Interviewer: The target is V-type ATP synthase subunit H from a Candidatus Bathyarchaeota archaeon, and its sequence is: MERVLSMGERLQRLLDDAETRADEIVAEAQRKADEMVSKAKADAERRRNMAQRGSGIDELIREAEEKAKVEAEKSLEDNKKKAEALKKFPEDKMQAALELVLKEVLPQ

The starting design is an 80-residue minibinder: SSSSSSSAEEKIKESNEEVKEPFEEALELMKEIAELFEETKKAYEENGLSEEDKENLLKAEEKLLDIFEAMFEFSFSVLQ

Computed backbone of the complex, before any changes:
Amino acid sequence: MERVLSMGERLQRLLDDAETRADEIVAEAQRKADEMVSKAKADAERRRNMAQRGSGIDELIREAEEKAKVEAEKSLEDNKKKAEALKKFPEDKMQAALELVLKEVLPQ
Amino acid sequence: SSSSSSSAEEKIKESNEEVKEPFEEALELMKEIAELFEETKKAYEENGLSEEDKENLLKAEEKLLDIFEAMFEFSFSVLQ
Repeated sequence: MERVLSMGERLQRLLDDAETRADEIVAEAQRKADEMVSKAKADAERRRNMAQRGSGIDELIREAEEKAKVEAEKSLEDNKKKAEALKKFPEDKMQAALELVLKEVLPQ
Repeated sequence: SSSSSSSAEEKIKESNEEVKEPFEEALELMKEIAELFEETKKAYEENGLSEEDKENLLKAEEKLLDIFEAMFEFSFSVLQ
């Protein structure tokens, strides 16, 4: 037997689902960051092993550090853009929701 | 010489948390609006609803749902 959700239950589920989905998206972003760091460590270790055959250890370390710095700067800039976009969250739509509640359903 | 990559790891972790902050603020406002709406529904139900009041309440809920869905669709497109 199928249950018919009331409108209030739909609103509550929407809010709960949105919170859950946002947590999942941020958790995945963290997992990708951890993977990026793990790969950089593996690359650095591989280059360290190759450098033990020669005298270029300092240059390999500098190259690995610069690569990691560039990748980190890109990730930070991307996150800055996301945060700025979310701060500009549509104020008109939020205002419309508030006005709807205050104007059409509240007693005067 | 891996300490610089460890420091970068910390900064990325912090920035991921900072991305979530404006979303959490918007979500909290939406929850407050939803609570106010539910309180309004309960007050109407306690005072007796005419058929016109029931219809107006239903229309308001549908509009509120549409607005929240649009805002979440925008937010997820940014977060992904």

How does it sit?

Designer: Its two helices lie against two helical stretches of the target, roughly Met7 to Val37 and Ala72 to Val105. The interface is largely hydrophobic, with scattered hydrogen bonds and salt bridges. All structures and outcomes here are computed, with binding judged from predicted interfaces rather than measured.

Interviewer: Each variant substitutes binder residues in the incumbent, the best design so far. What about aspartate in place of Phe23?

Designer: It is predicted to destabilize the complex severely. The ring in the first helix rests on the target's Ala22, whereas the variant has no reliable docking position. A short, charged side chain probably suits that nonpolar surface poorly.

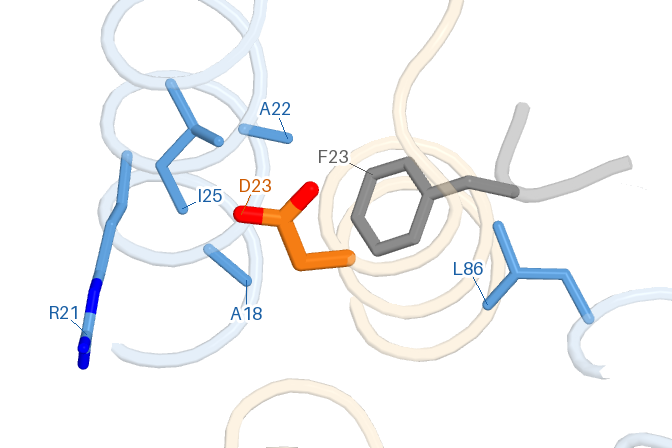
Aspartate in place of Phe23, overlaid on the earlier pose near the target's Ala22 and Ile25, with the old side chain gray, the new orange and target residues blue. Each close-up shows one of several predicted models, with close polar atoms joined by dashes; a bond that most other predictions lack is treated as absent in the text.

Interviewer: Proline in place of Glu18, with tyrosine in place of Glu61?

Designer: The pair scores far below the incumbent. Glu18 only grazes the target's Ala83, and Glu61, in the second helix, lies against its Met7. The variant cannot be placed confidently. Proline may disrupt the first helix, but the two effects cannot be separated.

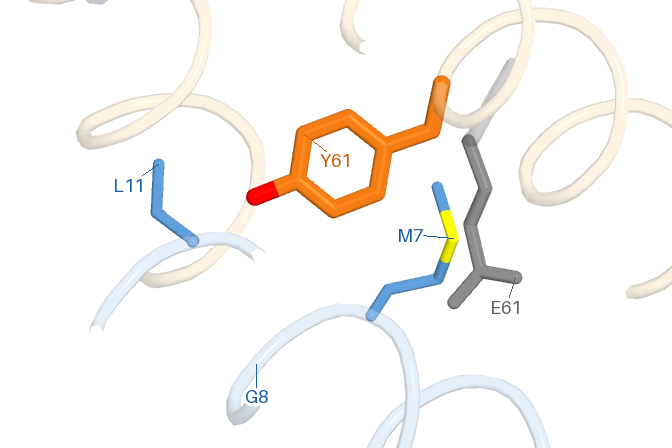
Tyrosine in place of Glu61, with the target's Met7, Gly8 and Leu11.

Interviewer: Phenylalanine in place of Leu65?

Designer: It scores about level, so the incumbent stays. The ring keeps leucine's contacts with the target's Arg10, Leu11 and Leu14 and adds Met7, while the binder's Glu69 loses Leu14. There seems to be room for a ring, but no net benefit.

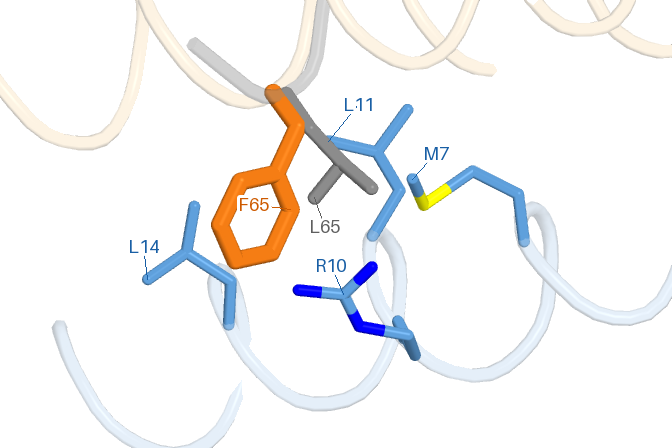
Phenylalanine in place of Leu65, beside the target's Met7, Arg10, Leu11 and Leu14.

Interviewer: Methionine in place of Glu61, tryptophan in place of Leu65 and leucine in place of Gln80?

Designer: Together they are expected to hurt. The first two originals meet the target around Met7 and Leu11, and Gln80, at the binder's tail, touches the target's Ile25. Tryptophan might be too bulky, but the variant's placement is too uncertain to tell.

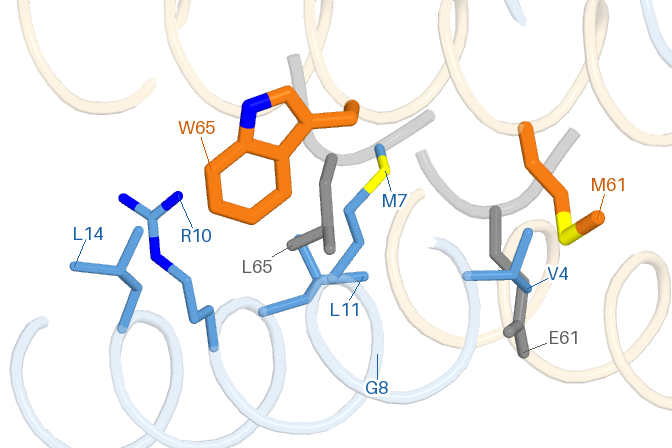
Tryptophan in place of Leu65 and methionine in place of Glu61, near the target's Met7, Leu11 and Leu14.

Interviewer: Arginine in place of Phe37?

Designer: That is expected to hurt badly. Phenylalanine covers the target's Val101 and Val105, and with arginine no dependable arrangement emerges. Burying a charge against valines is a likely cause.

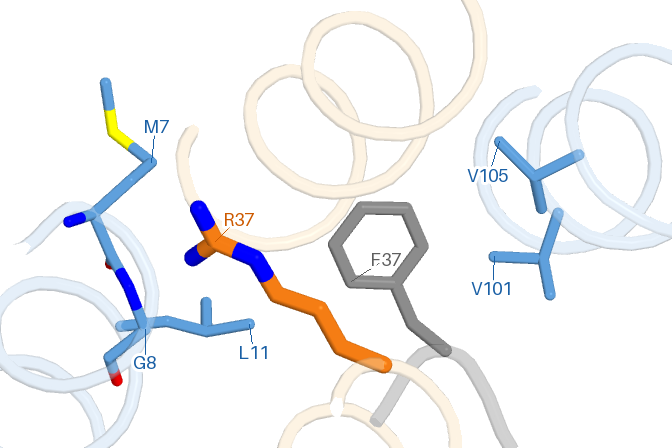
Arginine in place of Phe37, overlaid on the earlier pose near the target's Val101 and Val105.

Interviewer: Arginine in place of Lys13, plus isoleucine in place of Met71?

Designer: This variant is predicted to stabilize the complex greatly and becomes the incumbent. Lysine simply leans on the target's Gln30, while arginine makes a backbone hydrogen bond with that residue and a salt bridge to the target's Asp34. Isoleucine keeps the target's Lys93 and trades Phe89 and Met94 for Pro90. The binder's Glu17 also gains a hydrogen bond to the target's Gln30. Either substitution, or both, could account for the gain.

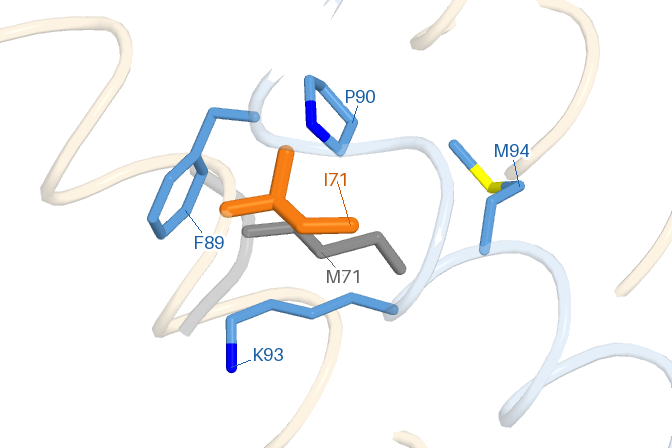
Isoleucine in place of Met71, among the target's Phe89, Pro90, Lys93 and Met94.

Interviewer: Leucine in place of Phe74?

Designer: It scores far below the new incumbent. The ring spans the target's Ala85 and Phe89, but leucine reaches only Phe89. Farther away, the binder's Arg13 loses its salt bridge and Glu17 its hydrogen bond, so the cost may extend beyond local packing.

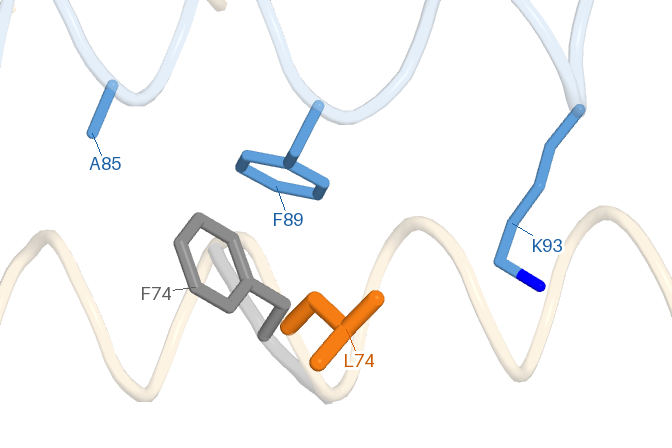
Leucine in place of Phe74, near the target's Ala85 and Phe89.

Interviewer: Leucine in place of Pro22, isoleucine in place of Leu79 and leucine in place of Gln80?

Designer: A large destabilization of the complex is predicted. Position 22 still meets the target's Ala83, Leu86 and Lys87, and position 80 its Ile25. Position 79 keeps the target's Ile25 and gains a backbone hydrogen bond to Lys82, but loses Leu86. The binder's Glu62 also loses a salt bridge to the target's Arg10. Those losses may matter, though no single substitution can be blamed.

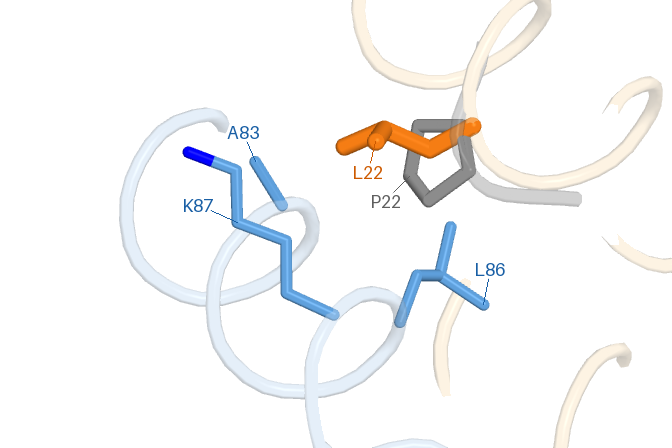
Leucine in place of Pro22, beside the target's Ala83, Leu86 and Lys87.

Interviewer: Tryptophan in place of Leu64, and proline in place of Gln80?

Designer: These are expected to hurt a great deal. Leu64 fits among the target's Leu11, Ala97 and Val101, and Gln80 touches its Ile25. The variant finds no convincing fit. Tryptophan could crowd the space between the target's helices, although the proline may contribute.

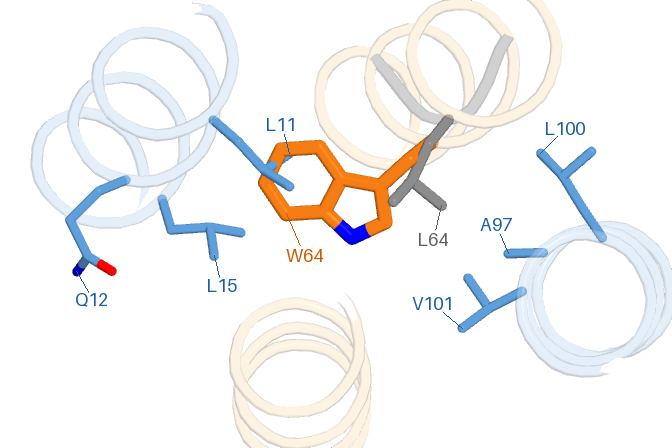
Tryptophan in place of Leu64, overlaid on the earlier pose near the target's Leu11, Ala97 and Val101.

Interviewer: Histidine in place of Leu36?

Designer: It is expected neither to help nor to hurt, and is not kept. Leucine touches the target's Val101 and Val105, histidine only Val101. This position apparently tolerates some polarity.

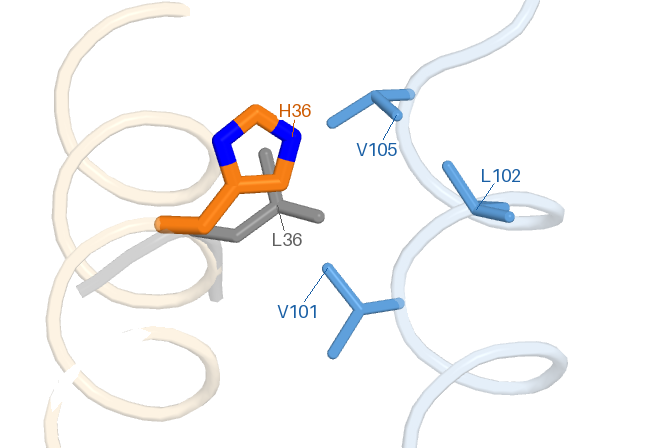
Histidine in place of Leu36, near the target's Val101 and Val105.

Interviewer: Valine in place of Leu79?

Designer: Valine scores far below the incumbent. Leucine bridges the target's Ile25 and Leu86, and the variant has no trustworthy pose. Valine is shorter and branches next to the backbone, so it probably cannot span that gap.

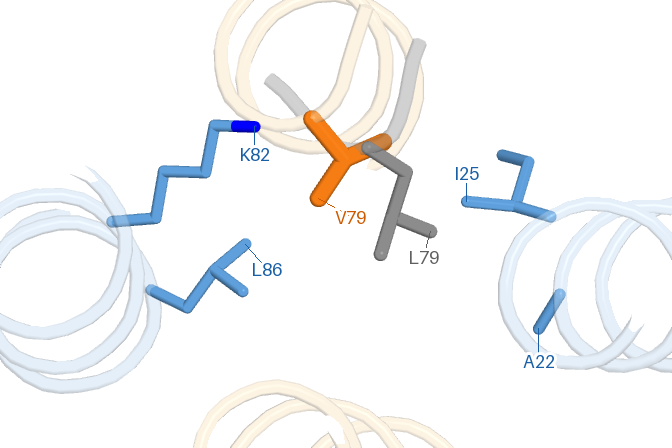
Valine in place of Leu79, near the target's Ile25 and Leu86.

Interviewer: Tyrosine in place of Glu62?

Designer: It is predicted to destabilize the complex. Both side chains touch the target's Met7, but only glutamate forms a salt bridge with its Arg10, which the binder's Leu65 also stops touching. The negative charge seems useful here.

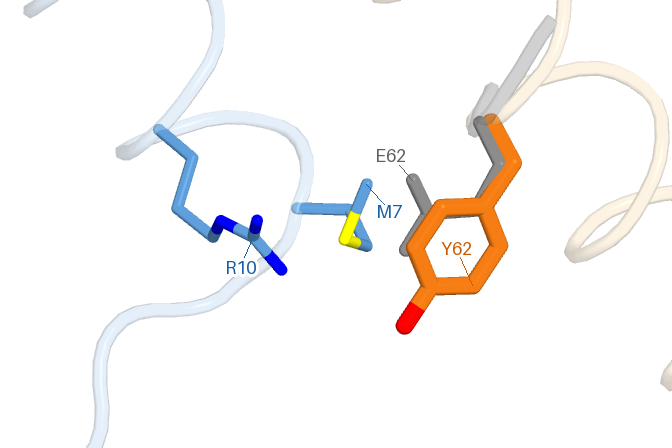
Tyrosine in place of Glu62, beside the target's Met7 and Arg10.

Interviewer: Valine in place of Leu27, with lysine in place of Glu62?

Designer: That variant scores below the incumbent. Valine hardly reaches the target's Leu15 and Glu19, which leucine rests against. Lysine gives up both Met7 and the Arg10 salt bridge on the target, and the binder's Arg13 loses its salt bridge too. This fits a preference for an acid at 62, though valine may share the blame.

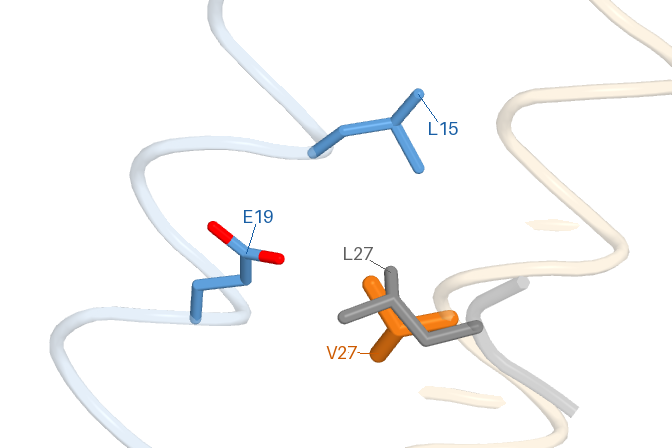
Valine in place of Leu27, near the target's Leu15 and Glu19.

Interviewer: Leucine in place of Lys31, methionine in place of Thr40 and phenylalanine in place of Leu65?

Designer: The combination is expected to hurt substantially. Position 31 exchanges a salt bridge with the target's Glu19 for contact with Leu15. Position 40 keeps the target's Val105 but loses Glu104, the ring at 65 adds Met7 and Leu14, and the binder shifts. Since that ring alone is neutral in the starting design, suspicion leans toward the other two.

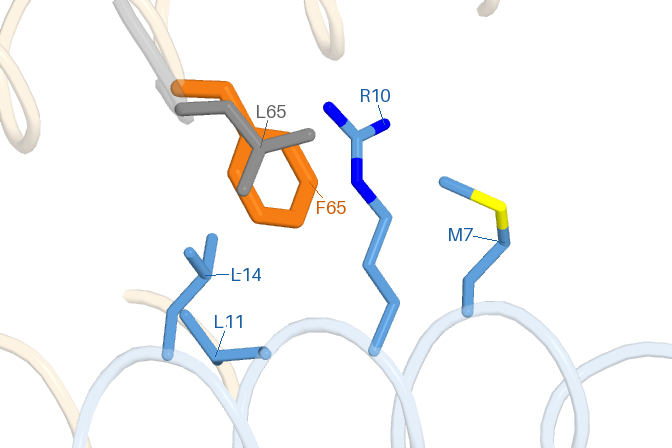
Phenylalanine in place of Leu65, with the target's Met7, Arg10, Leu11 and Leu14.

Interviewer: Methionine in place of Leu79?

Designer: This is predicted to stabilize the complex, and it becomes the incumbent. Methionine keeps the target's Leu86 and reaches Ala22 instead of Ile25. A long, flexible side chain seems to suit this gap, consistent with valine's poor showing.

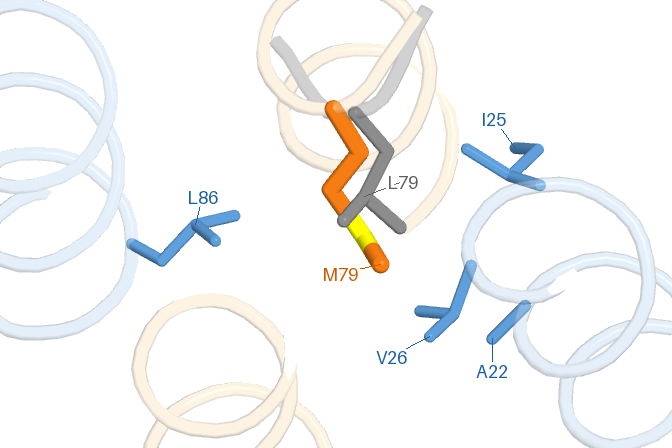
Methionine in place of Leu79, among the target's Ala22, Ile25 and Leu86.

Interviewer: Arginine in place of Lys31, glycine in place of Phe74 and isoleucine in place of Val78?

Designer: The trio scores above the incumbent and replaces it. Arginine keeps the salt bridge to the target's Glu19, adds another to Asp16 and lies against Leu15. Glycine only brushes the target's Phe89, while isoleucine adds Ala85 and Phe89 to valine's contacts with Lys82 and Leu86. Isoleucine thus covers the ring's former partners, which may explain why losing Phe74 is tolerable here but costly with leucine alone. The credit belongs to the set.

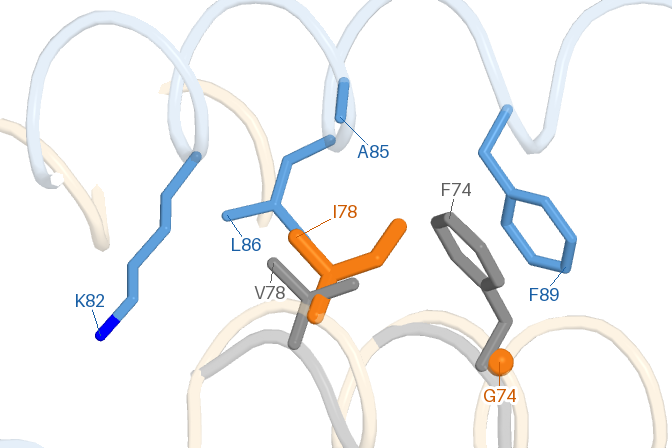
Isoleucine in place of Val78 and glycine in place of Phe74, by the target's Lys82, Ala85, Leu86 and Phe89.

Interviewer: Arginine in place of Asn56, and leucine in place of Phe76?

Designer: They are expected to hurt. Arginine gains a salt bridge to the target's Glu104, where asparagine has no lasting contact. But leucine keeps only the target's Ala18, Arg21 and Ala22, losing Ile25, and the binder's Arg31 loses its bridge to the target's Glu19.

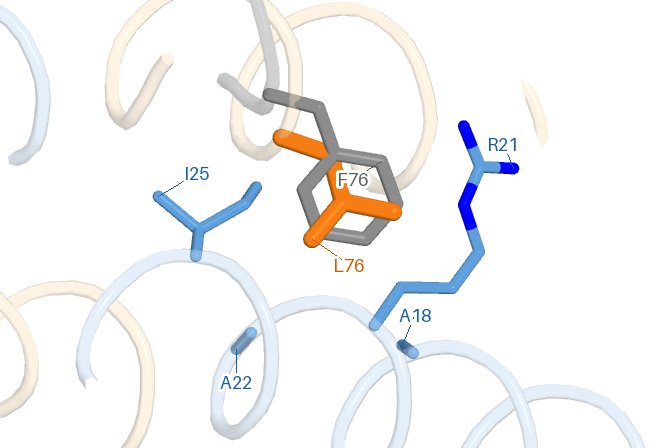
Leucine in place of Phe76, near the target's Ala18, Arg21, Ala22 and Ile25.

Interviewer: Phenylalanine in place of Arg31, serine in place of Leu57 and arginine in place of Lys63?

Designer: This scores far below the incumbent and cannot be positioned with confidence. Leu57 only skims the target's Glu104, and Lys63 rests on its Leu100. Removing Arg31's two salt bridges is a plausible cause, but it is not isolated.

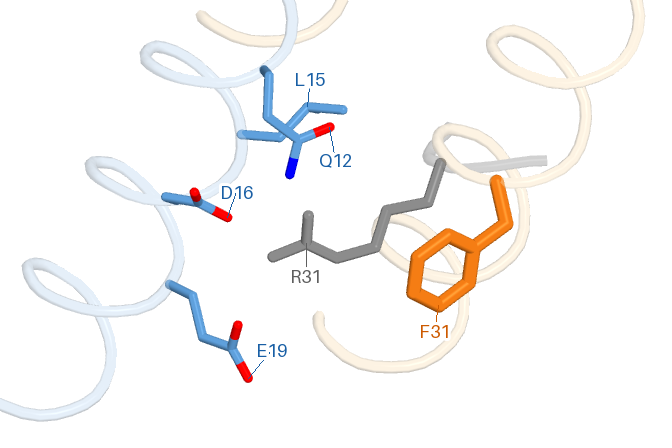
Phenylalanine in place of Arg31, overlaid on the earlier pose near the target's Leu15, Asp16 and Glu19.

Interviewer: And leucine in place of Phe76 by itself?

Designer: It is predicted to destabilize the complex. Here leucine keeps the target's Arg21, Ala22 and Ile25 but loses Ala18. The binder's Phe68 loses the target's Leu15, and Arg31 its bridge to Asp16, despite a new bridge from the binder's Glu73 to the target's Arg21. In both variants, leucine seems too small to cover the ring's whole patch.

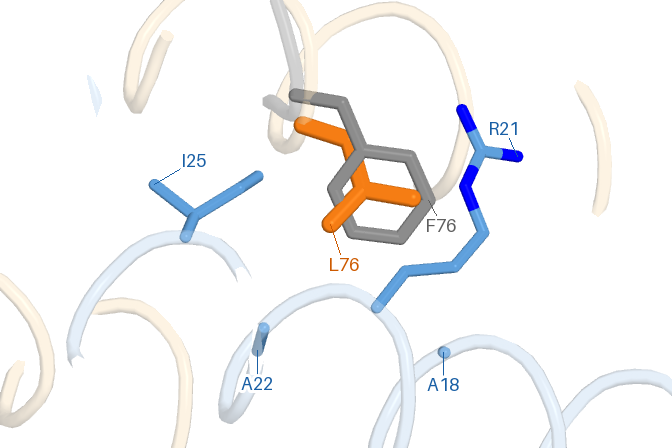
Leucine in place of Phe76 alone, with the target's Ala18, Arg21, Ala22 and Ile25.

Interviewer: Which design comes out best?

Designer: The one carrying Arg13, Arg31, Ile71, Gly74, Ile78 and Met79. It scores far above the start, with a confidently predicted interface, and reads: SSSSSSSAEEKIRESNEEVKEPFEEALELMREIAELFEETKKAYEENGLSEEDKENLLKAEEKLLDIFEAIFEGSFSIMQ

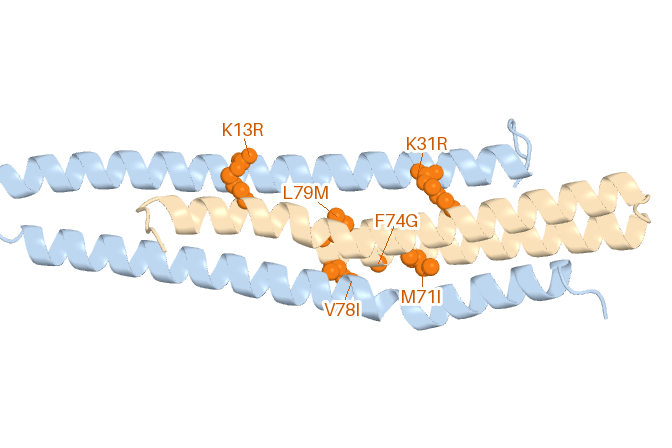
The whole final complex, with the target pale blue, the binder pale orange and side chains that differ from the start as orange spheres.

Interviewer: So what does this target want from a binder?

Designer: The predictions favor hydrophobic coverage of both target helices. That means binder phenylalanines at 23 and 76 over the target's Ala18 and Ala22, another at 37 against Val101, and methionine at 79 reaching between Ala22 and Leu86. Leucine at 64 and isoleucines at 71 and 78 also feature, though their support comes from combined substitutions.

Around that core, the predictions favor complementary charges: binder Glu62 facing the target's Arg10 and, again on combined evidence, Arg13 facing Asp34 and Arg31 facing Asp16 and Glu19. Binder positions 36 and 65 allow some latitude. Avoid aspartate at 23, arginine at 37, shorter side chains at 76 or 79, losing the acid at 62, and shrinking Phe74 with nothing else to cover the target's Ala85 and Phe89.